Designing a minibinder against the toxin RelE

The target was the addiction module toxin RelE from Candidatus Uhrbacteria, possibly a single domain of it, and the binder was a 66-residue miniprotein.

Target sequence: MRYFITEHFKRQLKLILKKHHLSLDDLIKDLERFDERQAVSLGAGAYKIRLRLRDLPKGKSSSFRLIVLYVKQEELIAPLTIYAKSDRDTIDKKEIITHARAVRAELEHR

Starting design: MARRVRVSEDIEVGGRTYRVTVLVTQDGNELSTSLEFAAPSLDDPNLKAALGRLKRRARREIRALQ

Backbone model:
């Protein structure tokens, strides 16, 4: 699996880390376990991953969702954005499309 | 007006070779950095070290284009 980490996603991640405790090790492990057949498809190559938080107290932790673009022909994953369920219940399709366009623009210029 | 520098190196992880690439784009005063790599583990020390070296090299080279 190849990974493409964009400036766009790094900005998204910085914003979350200012407000929340999130283990980067857990984020990495969940990203490495991505399986297209089991992930929740959001259309247009976007998928939602529920993060498994291993080091947080039971019933006390914020739940996070990682949105990724999967480019199947290249076996490439590009993270789009991340959100905490405590900040918002869901993310709408317009936002996903906006993140995907920003990341695809970086892909096209690589 | 946009300038791009792409730098790569190979790393060894568990006896396998992986290509690590850093792309830096400068458009006016805005600097954008992207990373592309394959790796068996995203927290590998060799990967992290390579990314650091490549970022510094790419930023030096993009400045030299001025």

All structures and binding outcomes here were computed, with no experimental measurement behind them.

The starting design laid its third strand alongside the target's N-terminal strand. Backbone hydrogen bonds joined binder Thr33, Leu35 and Phe37 to target Glu7, Ile5 and Tyr3, respectively. Binder Glu36 formed salt bridges with target Arg2 and Arg110, while binder Leu42, in the following loop, nestled against target Tyr3, Ile28, Leu31 and Glu32. Binder Arg4 and Leu23 rested against the target's C-terminal His109 and Arg110. Each design below was built on the best one so far, called the reference, and compared with it. Changes always refer to the binder.

Design 1. With p.Ala39His in place, predicted binding fell. This position lies in the loop after the third strand, where alanine and histidine alike only grazed target Met1 and Tyr3. The larger ring gained nothing, but the contacts did not explain the loss. The starting design remained the reference.

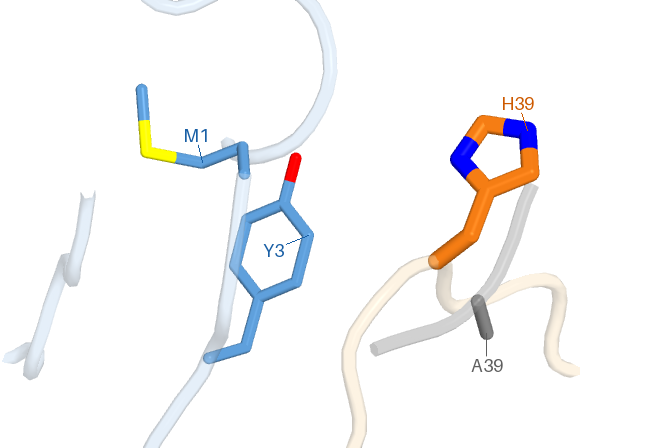
Binder p.Ala39His beside target Met1 and Tyr3, with the old side chain gray, the new one orange and target residues blue. Throughout, dashed lines are the polar contacts of just the one model drawn; the discussion ignores those that don't recur across predictions.

Design 2. The pair p.Leu35Met and p.Ser41Ala was predicted to be roughly affinity-neutral. Methionine kept leucine's backbone pairing and packing with target Ile5, as might be expected of a similarly sized hydrophobic residue. In the loop, alanine brushed target Glu32 just as serine had. Neither change was kept.

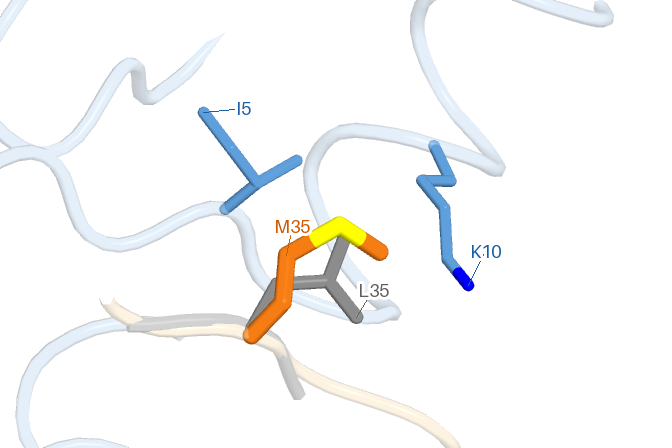
Binder p.Leu35Met with target Ile5 and Lys10.

Design 3. The computed effect of p.Glu36Arg on binding was strongly negative. Glutamate had bridged to target Arg2 and Arg110 and packed against target Phe4. With arginine, no reliable binding arrangement emerged, so its contacts were unknown. Placing a positive charge between target arginines probably turned attraction into repulsion, and the change was dropped.

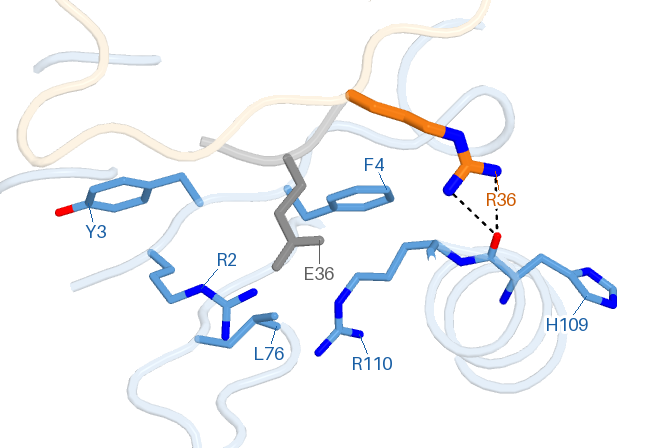
Binder p.Glu36Arg with target Arg2, Tyr3, Phe4, Leu76, His109 and Arg110.

Design 4. Compared with the reference, p.Ser41Val was predicted to bind worse. Serine's faint touch on target Glu32 disappeared, and valine found no lasting partner. A branch so near the backbone may have suited this loop poorly. Binder Glu36 also ceased to lie near the like-charged target Glu74, yet serine remained the better choice in the prediction.

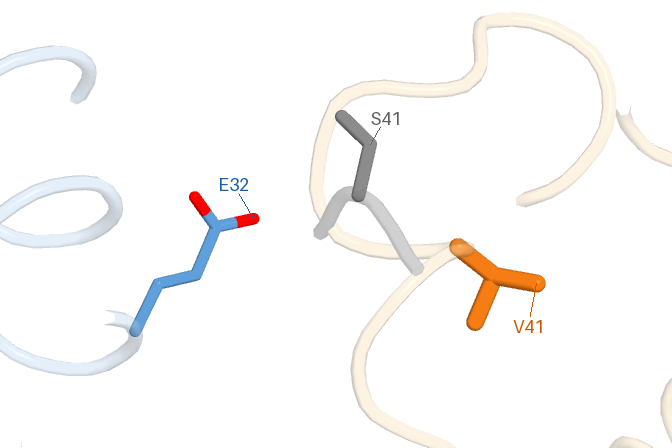
Binder p.Ser41Val with target Glu32.

Design 5. The change p.Glu36Thr was flagged as lowering predicted affinity. Short, uncharged threonine gave up the salt bridges and only skimmed target Arg2, Tyr3, Phe4 and Arg110. Binder Leu23 gained packing against target His109, apparently too little to compensate. This suggested that the negative charge at position 36 was useful, and glutamate stayed.

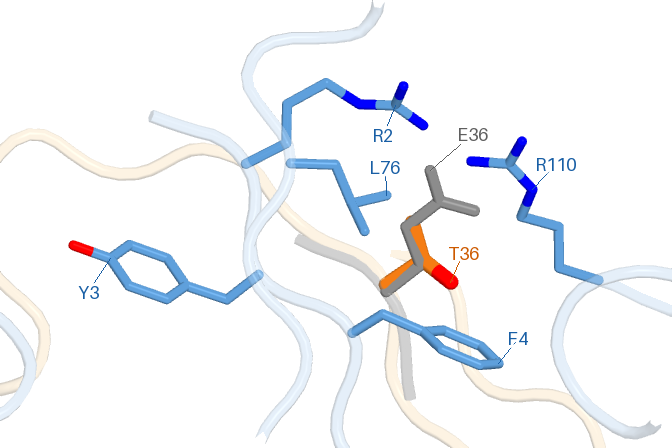
Binder p.Glu36Thr with target Arg2, Tyr3, Phe4, Leu76 and Arg110.

Design 6. With p.Ala38Gly and p.Ala39Arg in place, predicted binding fell sharply. Binder Ala38 had packed against target Arg2 at the end of the strand, and binder Ala39 had lain lightly against target Met1 and Tyr3. The new complex could not be modelled with confidence. Glycine may have loosened the strand, or arginine may have been repelled by target Arg2, but the effects could not be separated. Both alanines stayed.

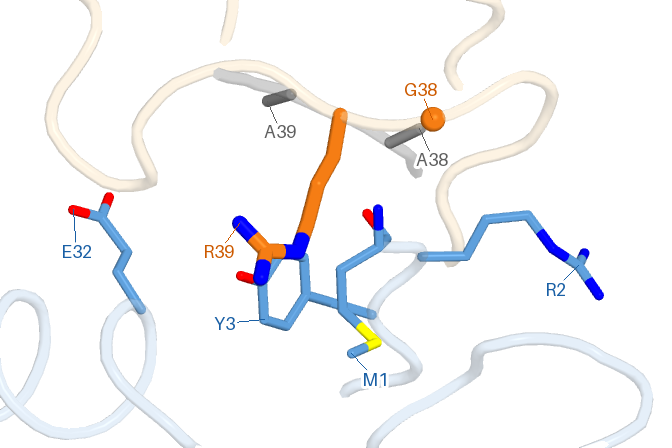
Binder p.Ala38Gly and p.Ala39Arg, laid onto the earlier design's pose, with target Met1, Arg2, Tyr3 and Glu32.

Design 7. On its own, p.Ser41Ala was computed to be about affinity-neutral. Alanine preserved the glancing contact with target Glu32, so the serine hydroxyl seemed dispensable. Read alongside design 2, this implied that methionine at position 35 had also made little difference. The reference was unchanged.

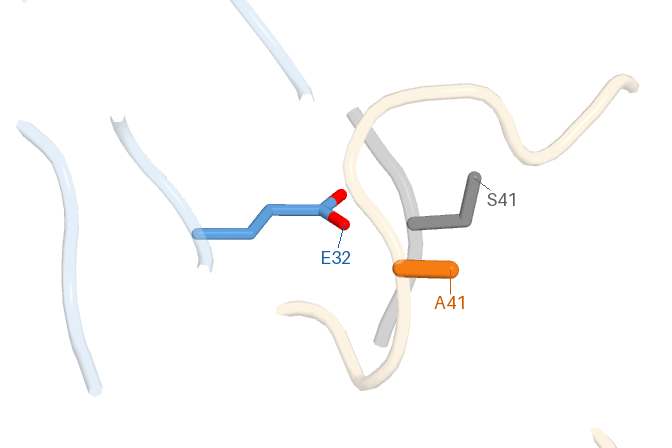
Binder p.Ser41Ala with target Glu32.

Design 8. The predicted effect of p.Leu23Ile with p.Glu36Asp was positive. On the second strand, isoleucine packed against target Arg110 as leucine had. Aspartate kept the salt bridge to target Arg2 and the packing on Phe4, lost its contacts with Arg110, and no longer sat near target Glu74. A shorter acid may have retained the useful attraction with less repulsion, although neither change was tested alone. This design became the reference.

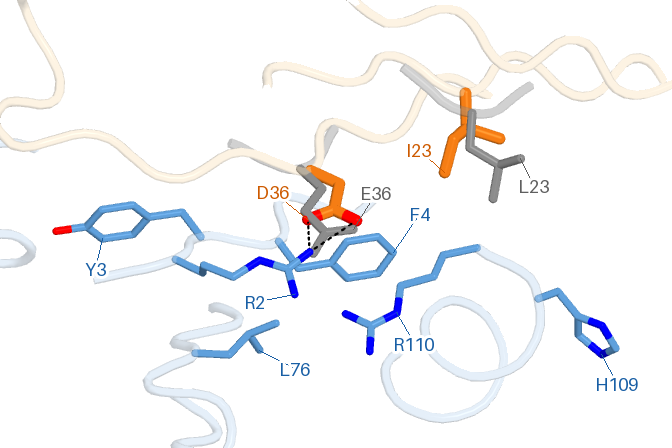
Binder p.Glu36Asp and p.Leu23Ile with target Arg2, Tyr3, Phe4, Leu76, His109 and Arg110.

Design 9. Against the new reference, p.Leu35Val with p.Asp36Glu was expected to bind worse. Valine maintained the pairing and packing with target Ile5. Glutamate regained the salt bridge to target Arg110 but again approached target Glu74, and a hydrogen bond that the reference had made from binder Ser34 to target Glu106 was lost. The result fitted a preference for aspartate, though valine could have contributed. Both changes were discarded.

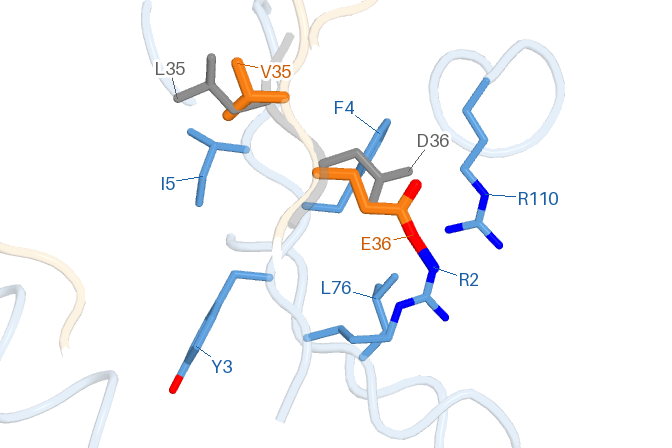
Binder p.Asp36Glu and p.Leu35Val with target Arg2, Tyr3, Phe4, Ile5, Leu76 and Arg110.

Design 10. For p.Leu35Tyr with p.Leu42Phe, predicted affinity came out essentially flat. Tyrosine preserved the contacts with target Ile5, and phenylalanine occupied leucine's patch on target Tyr3, Ile28, Leu31 and Glu32. Binder Asp43 exchanged one acidic neighbour, target Glu32, for another, target Asp25. The rings found no new partners and were not carried forward.

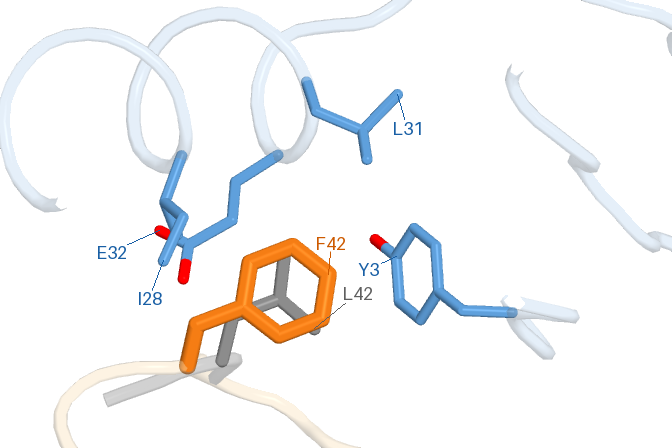
Binder p.Leu42Phe with target Tyr3, Ile28, Leu31 and Glu32.

Design 11. With p.Leu35Glu in place, predicted binding rose. Glutamate retained the backbone pairing and still packed against target Ile5, while its carboxylate added a salt bridge to target Lys10. That charge pairing, unavailable to the uncharged residues tried here, probably explained the gain, even though binder Lys55 now lay near the same lysine. This design became the reference.

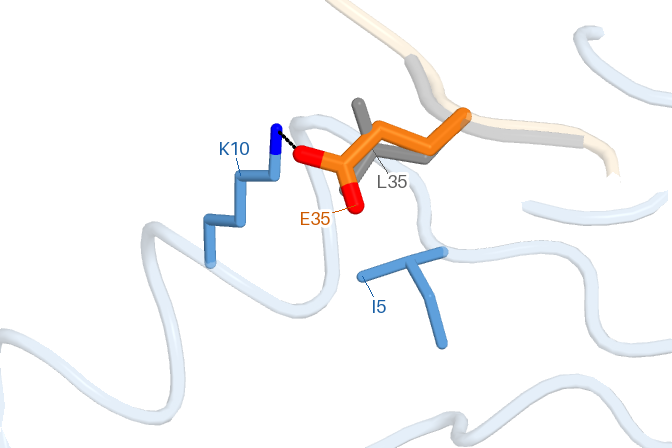
Binder p.Leu35Glu with target Ile5 and Lys10.

Design 12. The change p.Leu31Ile was predicted to reduce affinity. Binder Leu31, early in the third strand, had only just reached target Glu7, and isoleucine made no persistent contact. Farther away, binder Arg4 lost its packing on target His109, and binder Ser34 lost its hydrogen bond to target Glu106. The cost may therefore have been indirect, through a shift in how the binder sat. Leucine stayed.

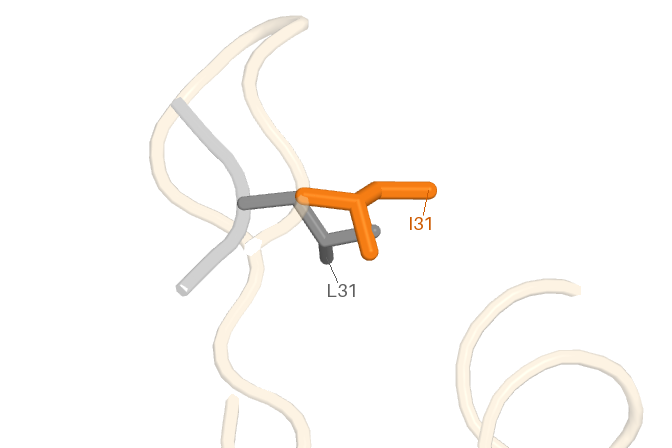
Binder p.Leu31Ile, with no target residue close enough to be drawn.

Design 13. The modelled effect of p.Leu31Met was negative. Methionine also lost the light touch on target Glu7, and binder Arg4 again came away from target His109, although binder Ser41 gained a hydrogen bond to target Glu32. Since branched and unbranched replacements shared these losses, leucine's particular shape may have helped to position the binder's sheet. It was retained.

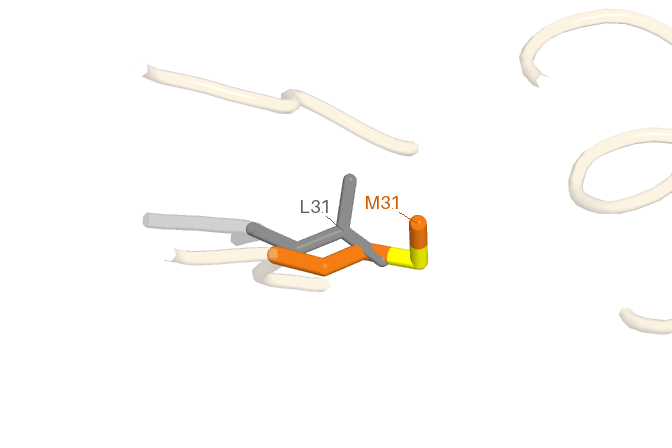
Binder p.Leu31Met, with no target residue near enough to show.

Design 14. Relative to the reference, p.Glu35Arg with p.Asp36Glu was predicted to bind far worse. Arginine kept the backbone pairing with target Ile5 but stopped packing on it, and pressed a positive charge against target Lys10. Glutamate at position 36 again reached both target Arg110 and Glu74. Hydrogen bonds from binder Thr33, Ser34 and Ala39 to target Lys10, Glu106 and Met1, respectively, were lost. Charge reversal at position 35 was a plausible cause, though it was not isolated. Neither change was kept.

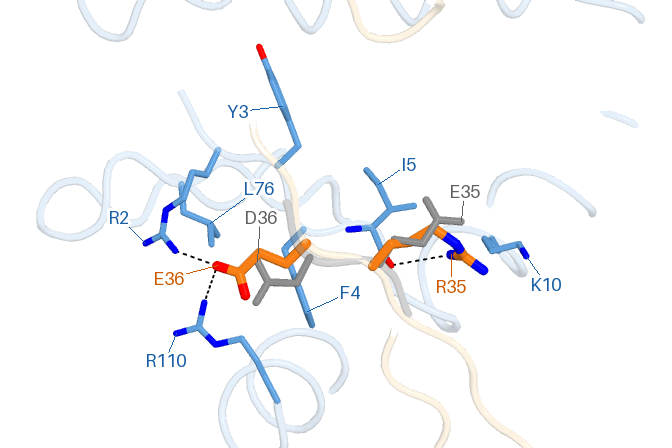
Binder p.Asp36Glu and p.Glu35Arg with target Arg2, Tyr3, Phe4, Ile5, Lys10, Leu76 and Arg110.

Design 15. The pair p.Glu30Ser and p.Leu42Phe was flagged with a large drop in predicted affinity. Serine lost the slight contact that binder Glu30, on the third strand, had made with target Arg11, while phenylalanine kept leucine's partners. Binder Asp36 gained a salt bridge to target Arg110, but the hydrogen bonds from binder Ser34 to target Glu106 and binder Ala39 to target Met1 vanished. Phenylalanine had been tolerated in design 10, which cast suspicion on removing the acid, although the background differed. The reference stood.

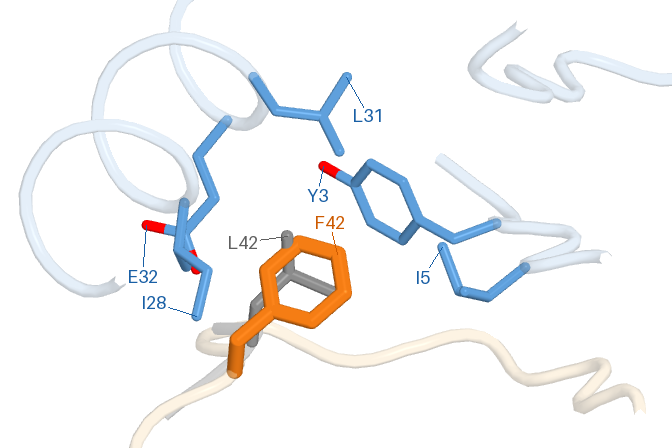
Binder p.Leu42Phe with target Tyr3, Ile5, Ile28, Leu31 and Glu32.

Design 16. With p.Ser41Gln in place, predicted binding stayed about level. Glutamine, like serine and alanine, merely brushed target Glu32. Its tolerance suggested that valine's difficulty had been shape rather than size. Serine was kept.

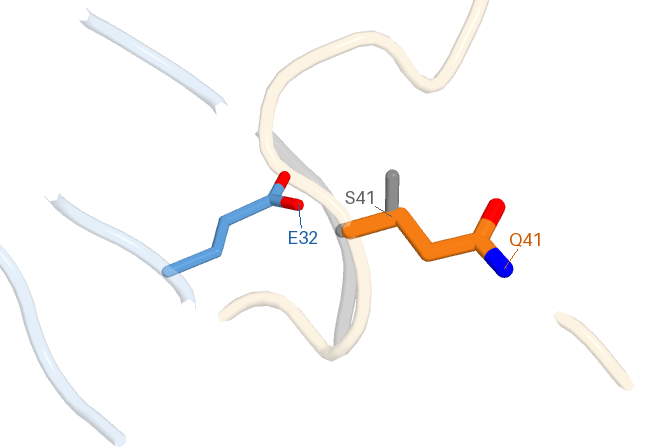
Binder p.Ser41Gln with target Glu32.

Design 17. The change p.Ser34Asn was predicted to enhance affinity. In the middle of the paired strand, serine had packed on target Phe4 and hydrogen-bonded to target Glu106. Asparagine kept these contacts, added packing against target Thr6 and Glu106, and made a hydrogen bond to the backbone of target Glu7. Its longer reach and amide group probably let it link the target's strand and C-terminal helix more snugly. This design became the reference.

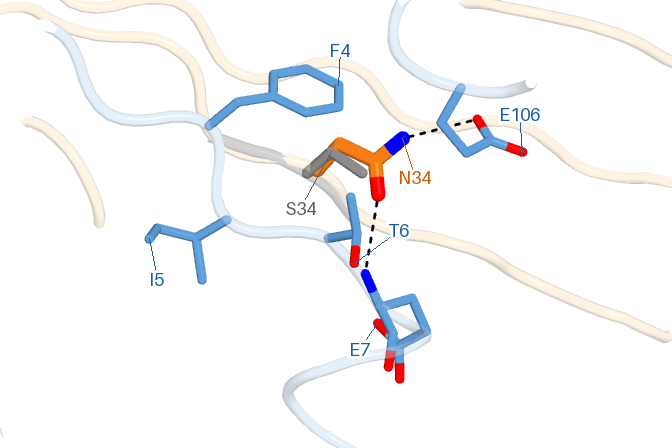
Binder p.Ser34Asn with target Phe4, Ile5, Thr6, Glu7 and Glu106.

Design 17 was the best overall, carrying p.Leu23Ile, p.Ser34Asn, p.Leu35Glu and p.Glu36Asp. It was predicted to bind far better than the starting design, and its interface was modelled with confidence.

Final design: MARRVRVSEDIEVGGRTYRVTVIVTQDGNELSTNEDFAAPSLDDPNLKAALGRLKRRARREIRALQ

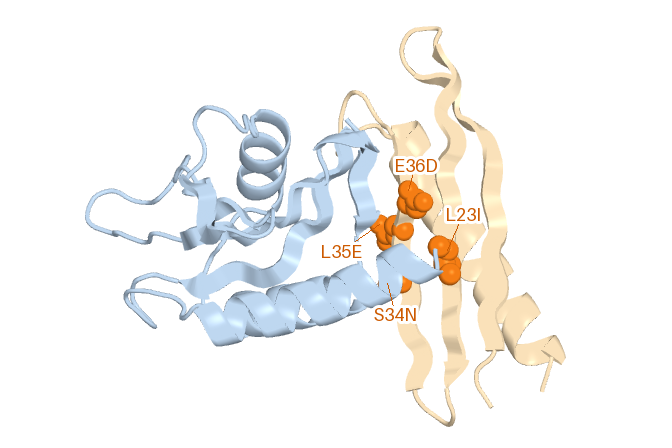
The whole final complex, with the target pale blue, the binder pale orange and side chains that differ from the start as orange spheres.

For this target, the predictions favored a binder strand paired along the target's N-terminal strand through the backbones of binder positions 33, 35, 37 and 39. On that frame they favored an amide at 34 reaching target Glu7 and Glu106, a glutamate at 35 facing target Lys10, and an acid at 36 facing target Arg2, probably the shorter aspartate. Binder Glu30, which formed a salt bridge with target Arg11 in the final model, also seemed worth keeping. Hydrophobic packing came from binder Phe37 on target Tyr3 and Ile5, binder Leu42 on the patch around target Ile28 and Leu31, and binder Ile23 on target Arg110.

The predictions favored leaving binder Leu31, Ala38 and Ala39 alone, while position 41 accepted serine, alanine or glutamine but not valine. They argued against removing the acid at 36 and, most strongly, against positive charge facing the target's basic residues, at binder position 36 and probably at 35.